Stepwise edits to a nanobody designed against DNA polymerase III subunit chi

The starting design is a 117-residue nanobody (VHH) with no well-defined position on its target, the chi subunit of DNA polymerase III from Gammaproteobacteria. All structures and binding outcomes described here are computed, and none is measured.

Target sequence: MAQINFYSLTQGDAESRLEVACRLAEKAFGLGHKIFIQVNDEQQRRQLDELLWLFKANSFIPHAIGNSGSELVEIDIKPSAVHQDVLINLSSGSCEQFQHYSRINEIVGPDKDSLDNGRRNYRFYKAQGFKPDTHKV

Starting nanobody sequence: QVQLVESGGGLVQAGDSLRLSCAASGRISRIANMGWFRQAPGKERERVASISWSGAYTDYADSVKGRFTISRDNAKRTLYLQMNTLKPEDTAVYYCAAAENFSHIYWGQGTQVTVSS

Structure prediction before any mutation:
């Protein structure tokens, strides 16, 4: 049902993961999708919140902190409480609520712990019957 | 590198106006949006307003809508925040921020705004 994508970074740092998240959010937002971005902790949530207001040259992405579906783009540590179109997963866990989304984008790497978490999440989706696509970024 | 320097803060009374400025220097050719953020004592930093590179798009926190106006002069490399009808709740250190592309936010040192009742 959902389309599963893994975006694998081969180099860079933690900011590189946020950059990929912003690019994916920009694309999906431009198509009119409802987007949930799941993060690991409050520091990452704040960093992404601030970046989403600033990164886009001729516009910006309106968004909210939360998981209730009040805006087209939302960021939270906790999983979404409602149905949305796109998940962008910066967190270390797989999406157990995969039926809430039409598209799941896993951002993994470049560090070993993130890559290991990504491999674990890949196996999780395979076990559920999905055929994830992988993209090097 | 990009360097941002705020000015224009101070002590004012409720109902007064202040205008903040932020001078940008360095490698600013790829700066996209800019914004004003503020941090009150004991609170997390919050967005006040943002403005696109062209100036065509602006957005404001609900708490300041109708009272604050963000603007920019790209020829002078300067960002402005006009703050009208100031309230004690607006007391904070105000920061200018800019992002280069998708990954890094540059911050100014901040300027203190104190609104007494």
């Amino acid at each position: 049902m959902a389309q599963i994508n893994f975006y694998s970074l081969t180099q860079g740092d933690a900011e590189s993961r946020l950059e990929v998240a912003c690019r994916l959010a920009e694309k999906a937002f431009g198509l009119g999708h409802k987007i949930f971005i799941q993060v690991n902790d409050e520091q990452q949530r704040r960093q992404l919140d601030e970046l989403l207001w600033l990164f886009k040259a001729n516009s910006f992405i309106p968004h909210a902190i939360g998981n209730s579906g009040s805006e087209l783009v939302e960021i939270d540590i906790k999983p979404s409480a409602v149905h949305q179109d796109v998940l962008i997963n910066l967190s270390s866990g797989s999406c157990e609520q995969f039926q809430h989304y039409s598209r799941i984008n896993e951002i993994v790497g470049p560090d070993k712990d993130s890559l290991d978490n990504g491999r674990r999440n890949y196996r999780f989706y395979k076990a559920q019957g999905f055929k994830p696509d992988t993209h090097k970024v | 590198q990009v360097q941002l320097v705020e000015s224009g803060g101070g002590l004012v009374q409720a109902g007064d106006s202040l205008r903040l400025s932020c001078a940008a220097s360095g490698r600013i050719s790829r700066i996209a949006n800019m914004g004003w953020f503020r941090q009150a004592p004991g609170k997390e930093r919050e967005r006040v307003a943002s403005i696109s590179w062209s100036g065509a798009y602006t957005d404001y926190a609900d708490s300041v809508k109708g009272r604050f106006t963000i603007s920019r002069d790209n020829a002078k490399r300067t960002l402005y925040l006009q703050m009208n009808t100031l309230k004690p709740e607006d007391t904070a250190v105000y920061y200018c921020a800019a992002a280069e592309n998708f990954s890094h936010i540059y911050w100014g040192q901040g300027t203190q705004v104190t609104v007494s009742s």

Residues are numbered sequentially along each chain, without an antibody numbering scheme. Every edit is in the nanobody, and each design is compared with the reference, the best design so far, which is initially the starting sequence.

The first design changes G to V at position 35, in CDR1, and predicted binding is essentially unchanged. Valine adds a small, branched hydrophobic side chain where there was none, but the nanobody still finds no reliable placement. The edit is not kept.

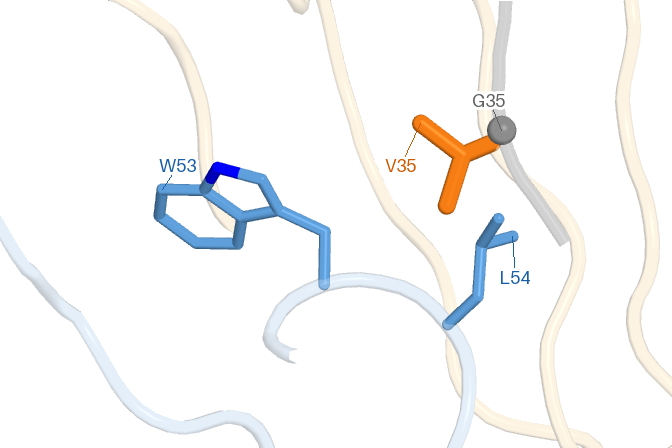
The G to V edit at position 35 near target W53 and L54, with the old side chain in gray, the new one in orange and target residues in blue. Here and below, any dashes link polar atoms that lie close in one sampled model; some don't hold up in repeat predictions, and the text doesn't count them.

With N to F at position 33, also in CDR1, the nanobody is predicted to bind more weakly. A large aromatic ring replaces a small polar amide. Neither version docks convincingly, so contacts cannot explain the decline, and N33 stays.

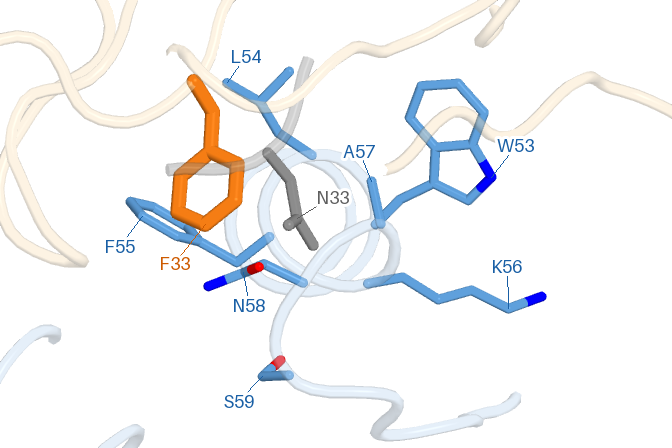
The N to F edit at position 33, with target residues W53 through S59.

The next design combines S to Y at position 52, in CDR2, with A to Y at position 97, in CDR3. Predicted affinity decreases. Both edits add considerable bulk, but with no settled complex before or after, neither can be singled out. Both are dropped.

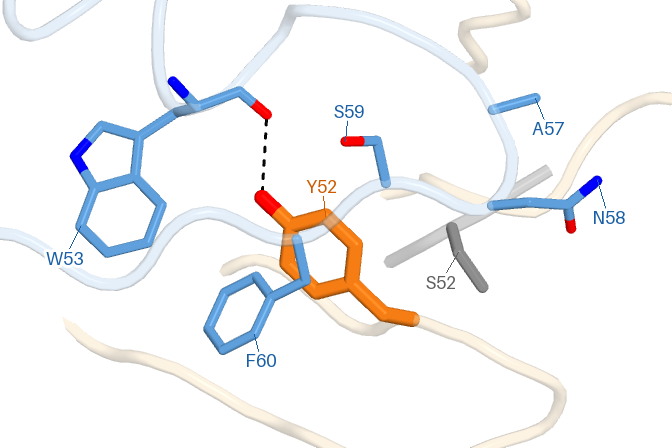
The S to Y edit at position 52, with target W53 and A57 through F60.

Two CDR3 edits, F to Q at position 102 and I to F at position 105, are together predicted to be harmful. The loop loses an aromatic ring at one site and gains one at another. Its placement remains uncertain, leaving the cause open, and the reference stands.

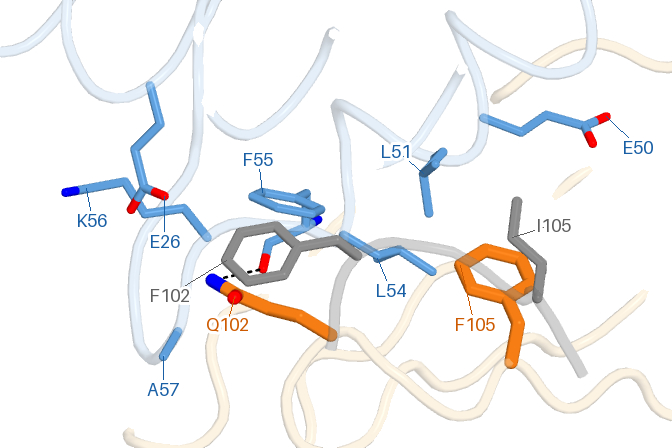
The F to Q edit at position 102 and I to F edit at position 105, with target residues including E26, L51, L54 and F55.

A design with A to P at position 32, in CDR1, and I to S at position 105 underperforms in silico. Proline restricts the backbone and serine removes hydrophobic surface, but again there is no dependable interface against which to judge either effect. Neither edit is retained.

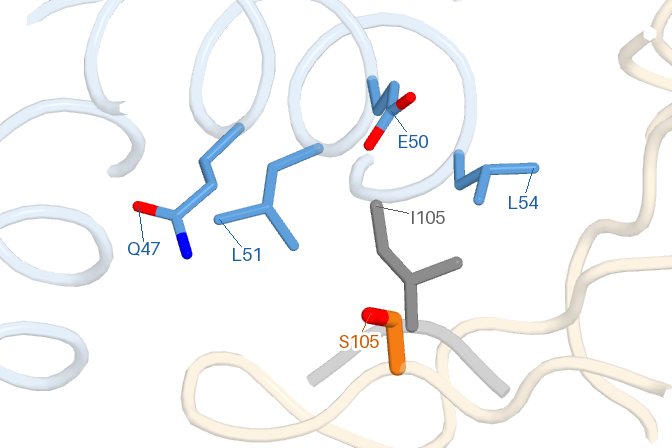
The I to S edit at position 105, with target Q47, E50, L51 and L54.

Changing N to V at position 33 and E to L at position 100, in CDR3, improves predicted binding. The nanobody now takes up a defined position, with V33 resting against target L54 and F55, and L100 just grazing target F55. These exposed, nonpolar helix residues plausibly suit hydrophobic partners better than an amide and a carboxylate. Since phenylalanine at position 33 was unfavorable, size may matter there as well. V33 makes the fuller contact, but the effects of the two edits are not separated. Both are carried into the new reference.

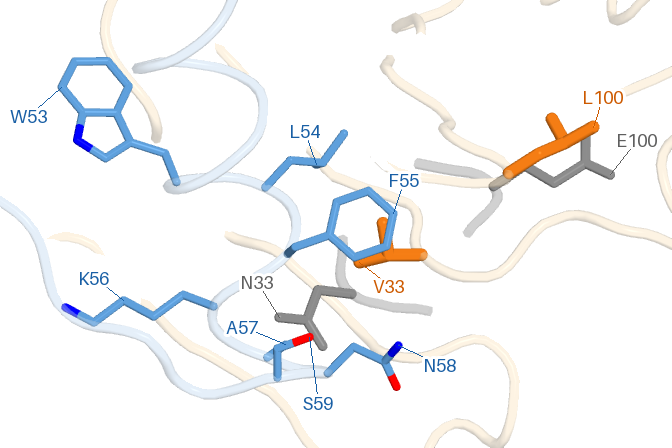
The N to V edit at position 33 and E to L edit at position 100, with target residues W53 through S59.

The edit D to L at position 59, in CDR2, sharply decreases predicted affinity. In the reference, nanobody D59 lies against target K56, whereas the leucine variant no longer docks reliably. Leucine is similar in size to aspartate but uncharged, which suggests that a negative charge beside this lysine matters. D59 stays.

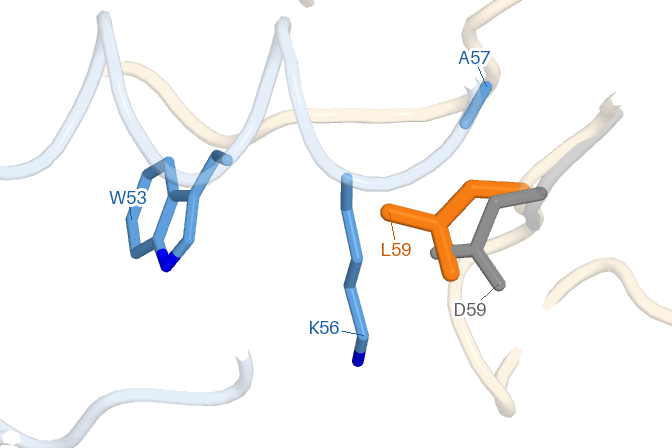
The D to L edit at position 59, laid onto the reference pose, with target W53, K56 and A57.

With A to W at position 98 and S to N at position 103, both in CDR3, predicted binding is reduced. Nanobody A98 had only brushed target L54, while S103 lay against target E15. After the edits the placement becomes uncertain. Tryptophan may be too large for the space near L54, although the asparagine could also contribute. The pair is discarded.

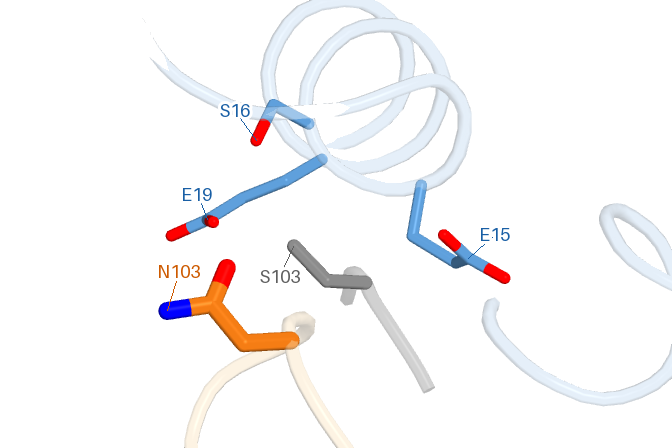
The S to N edit at position 103, with target E15, S16 and E19.

The design carrying G to F at position 35 and S to Y at position 50, in CDR2, is predicted to bind far more weakly. In the reference both small residues face target L54, G35 marginally and S50 more closely. With aromatic rings in their place, the defined binding position is lost. Crowding against the target helix is a likely reason, though it cannot be assigned to one edit. The reference is unchanged.

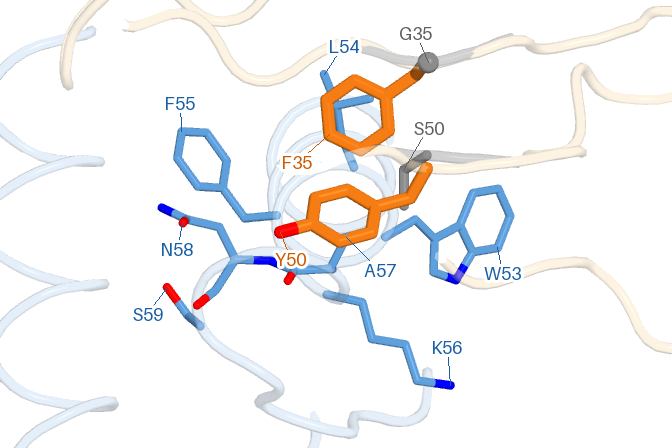
The S to Y edit at position 50 and G to F edit at position 35, laid onto the reference pose, with target residues W53 through S59.

Combining W to S at position 53, in CDR2, with S to R at position 103 greatly increases predicted affinity. The nanobody's W53 had no consistent contact with the target, whereas S53 hydrogen bonds to target N58, including through backbone. At position 103, where serine lay against target E15, arginine forms salt bridges with target D13 and E19, lies along E19 and hydrogen bonds to target S16. A long, positive side chain is a natural match for this acidic patch.

Other contacts adjust too. Nanobody S52 now meets target A57 and F102 meets target E26, while nanobody A32 and D59 lose their close packing with target F55 and K56, respectively. Either edit could account for much of the gain, and both enter the reference.

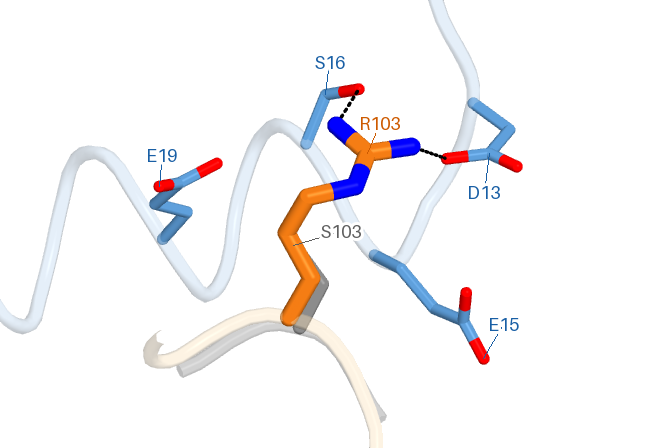
The S to R edit at position 103, with target D13, E15, S16 and E19.

A design with N to E at position 101, in CDR3, and R to S at position 103 underperforms by a wide margin in silico. Nanobody N101 had lightly touched target E19, L51 and F55, and E101 makes only glancing contact with target R23 and F55. Restoring serine at position 103 removes the salt bridges and the hydrogen bond to S16, leaving faint contact with target E19 and L51. The nanobody shifts: D59 packs against target K56 again, but S52 leaves target A57 and S53 loses its bonds to target N58. Removing a positive charge and adding a negative one beside an acidic surface may both contribute. Neither edit is kept.

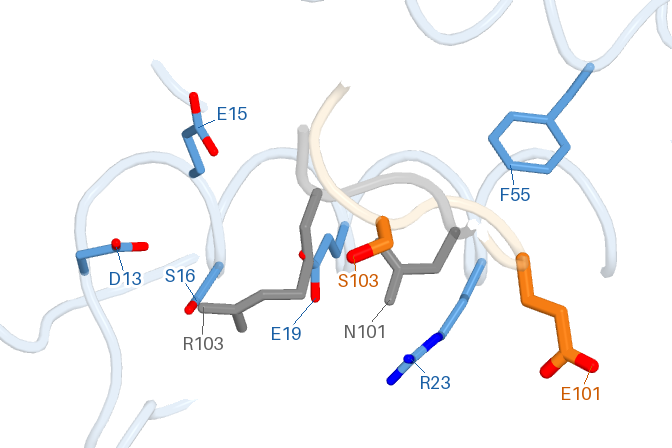
The R to S edit at position 103 and N to E edit at position 101, with target residues including D13, E19, R23 and F55.

The pairing of D to F at position 59 with A to N at position 99, in CDR3, is predicted to be very harmful. In the current reference, nanobody D59 forms a salt bridge with target K56 and a hydrogen bond with target W53, and A99 sits against target F55. The variant has no reliable placement. Phenylalanine can make neither of the aspartate's bonds, and asparagine brings a polar group to a nonpolar contact. Both edits are dropped.

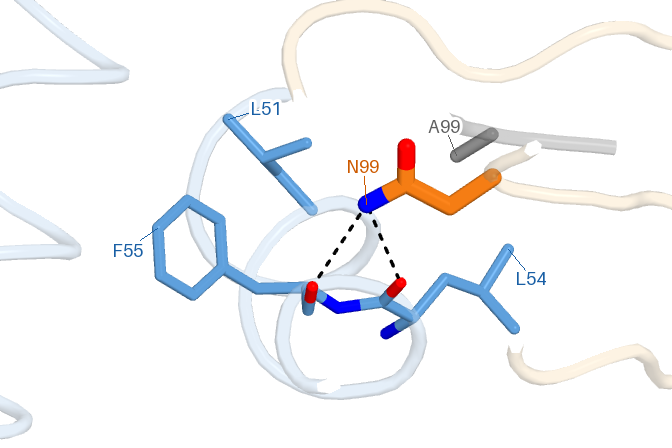
The A to N edit at position 99, with target L51, L54 and F55.

With H to R at position 104, in CDR3, the nanobody is predicted to bind more tightly. The histidine lay against target E15 and hydrogen bonded to it. Arginine gives up those contacts for a salt bridge with target D13. Its longer reach and dependable positive charge probably suit this acidic region better than the mostly neutral histidine. The edit stands alone, so the gain is its own, and this design becomes the reference.

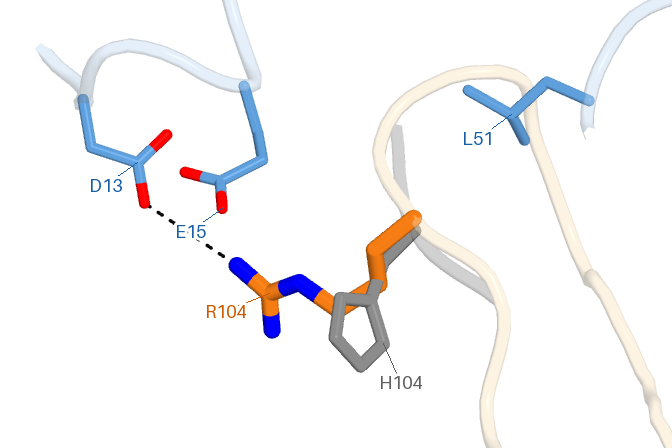
The H to R edit at position 104, with target D13, E15 and L51.

Together, A to G at position 97 and F to W at position 102 are predicted to be harmless, with no clear gain. Position 97 only grazes target L54 in either form. Nanobody F102 packs against target E19, C22, R23, E26 and F55. Tryptophan keeps E19, C22 and F55 but exchanges R23 and E26 for target L51, L52 and S59. The site appears to accommodate either ring, and the reference stays as it is.

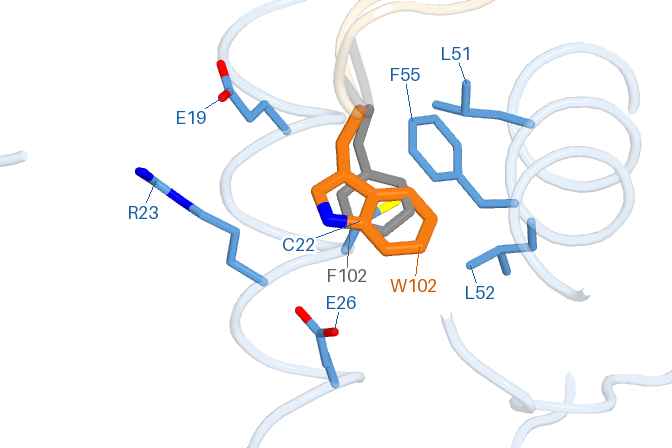
The F to W edit at position 102, with target E19, C22, R23, E26, L51, L52 and F55.

When S to D at position 50 is combined with D to N at position 59, predicted binding is greatly reduced. Nanobody S50 had packed against target W53, and D59 had bonded to both W53 and K56. The variant loses its defined position. Asparagine preserves the shape of aspartate but cannot form the salt bridge, consistent with the other replacements at position 59. A new charge against the target's tryptophan may also be costly. Neither edit is retained.

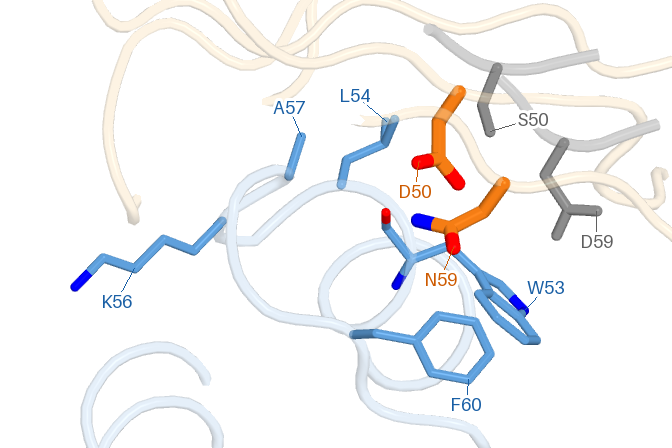
The D to N edit at position 59 and S to D edit at position 50, with target W53, L54, K56, A57 and F60.

The edit F to Q at position 102, this time alone, causes a large decrease in predicted affinity. The phenylalanine ring had lain between target F55 and the helix bearing E19, C22, R23 and E26, and with glutamine no reliable complex remains. Given the apparent tolerance of tryptophan, this site seems to need a broad hydrophobic surface that a flexible amide cannot supply. F102 stays.

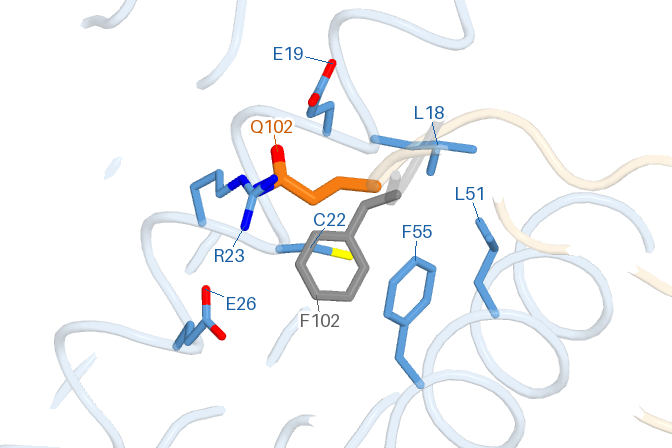
The F to Q edit at position 102, laid onto the reference pose, with target residues including E19, C22, R23, E26 and F55.

The best design overall carries N to V at position 33, W to S at position 53, E to L at position 100, S to R at position 103 and H to R at position 104. It is predicted to bind far more tightly than the starting nanobody, with a confidently modelled interface.

Final nanobody sequence: QVQLVESGGGLVQAGDSLRLSCAASGRISRIAVMGWFRQAPGKERERVASISSSGAYTDYADSVKGRFTISRDNAKRTLYLQMNTLKPEDTAVYYCAAALNFRRIYWGQGTQVTVSS

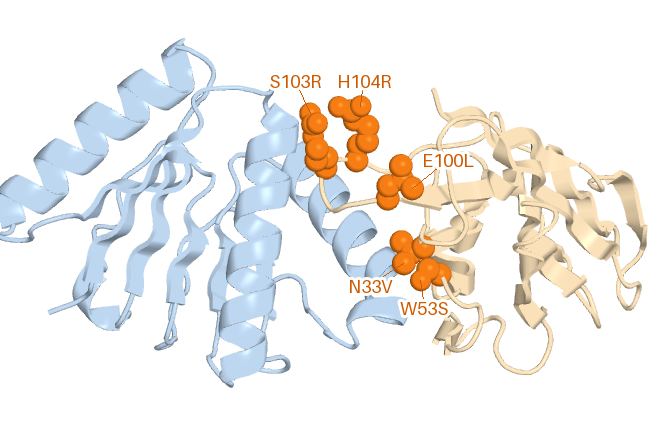
The final complex, with the target in pale blue, the nanobody in pale orange and side chains that differ from the start as orange spheres.

On this target, the predictions favor a binder that covers the hydrophobic helix surface at L51, W53, L54 and F55 and pairs with the charges around it. Nanobody V33, A99 and I105 supply compact nonpolar contacts, while position 102 calls for an aromatic ring beside target C22 and F55. Arginines at positions 103 and 104 suit the acidic patch around target D13 and E19, aspartate at position 59 suits target K56 and W53, and serine at position 53 offers hydrogen bonds to target N58. Unedited framework residues also take part in the model: nanobody F37 and W107 pack against target E50, and R45 and R47 form salt bridges with target E50 and D49, respectively, although R45 also lies near the like charge of target R46.

The predictions most clearly disfavor removing the charge at position 59 or the ring at position 102. Phenylalanine at position 33 is also unfavorable. On the weaker evidence of paired edits, they advise against bulky aromatics at positions 35, 50, 52, 97 and 98, negative charge at positions 50 and 101, a polar side chain at position 99, and giving up the arginine at position 103.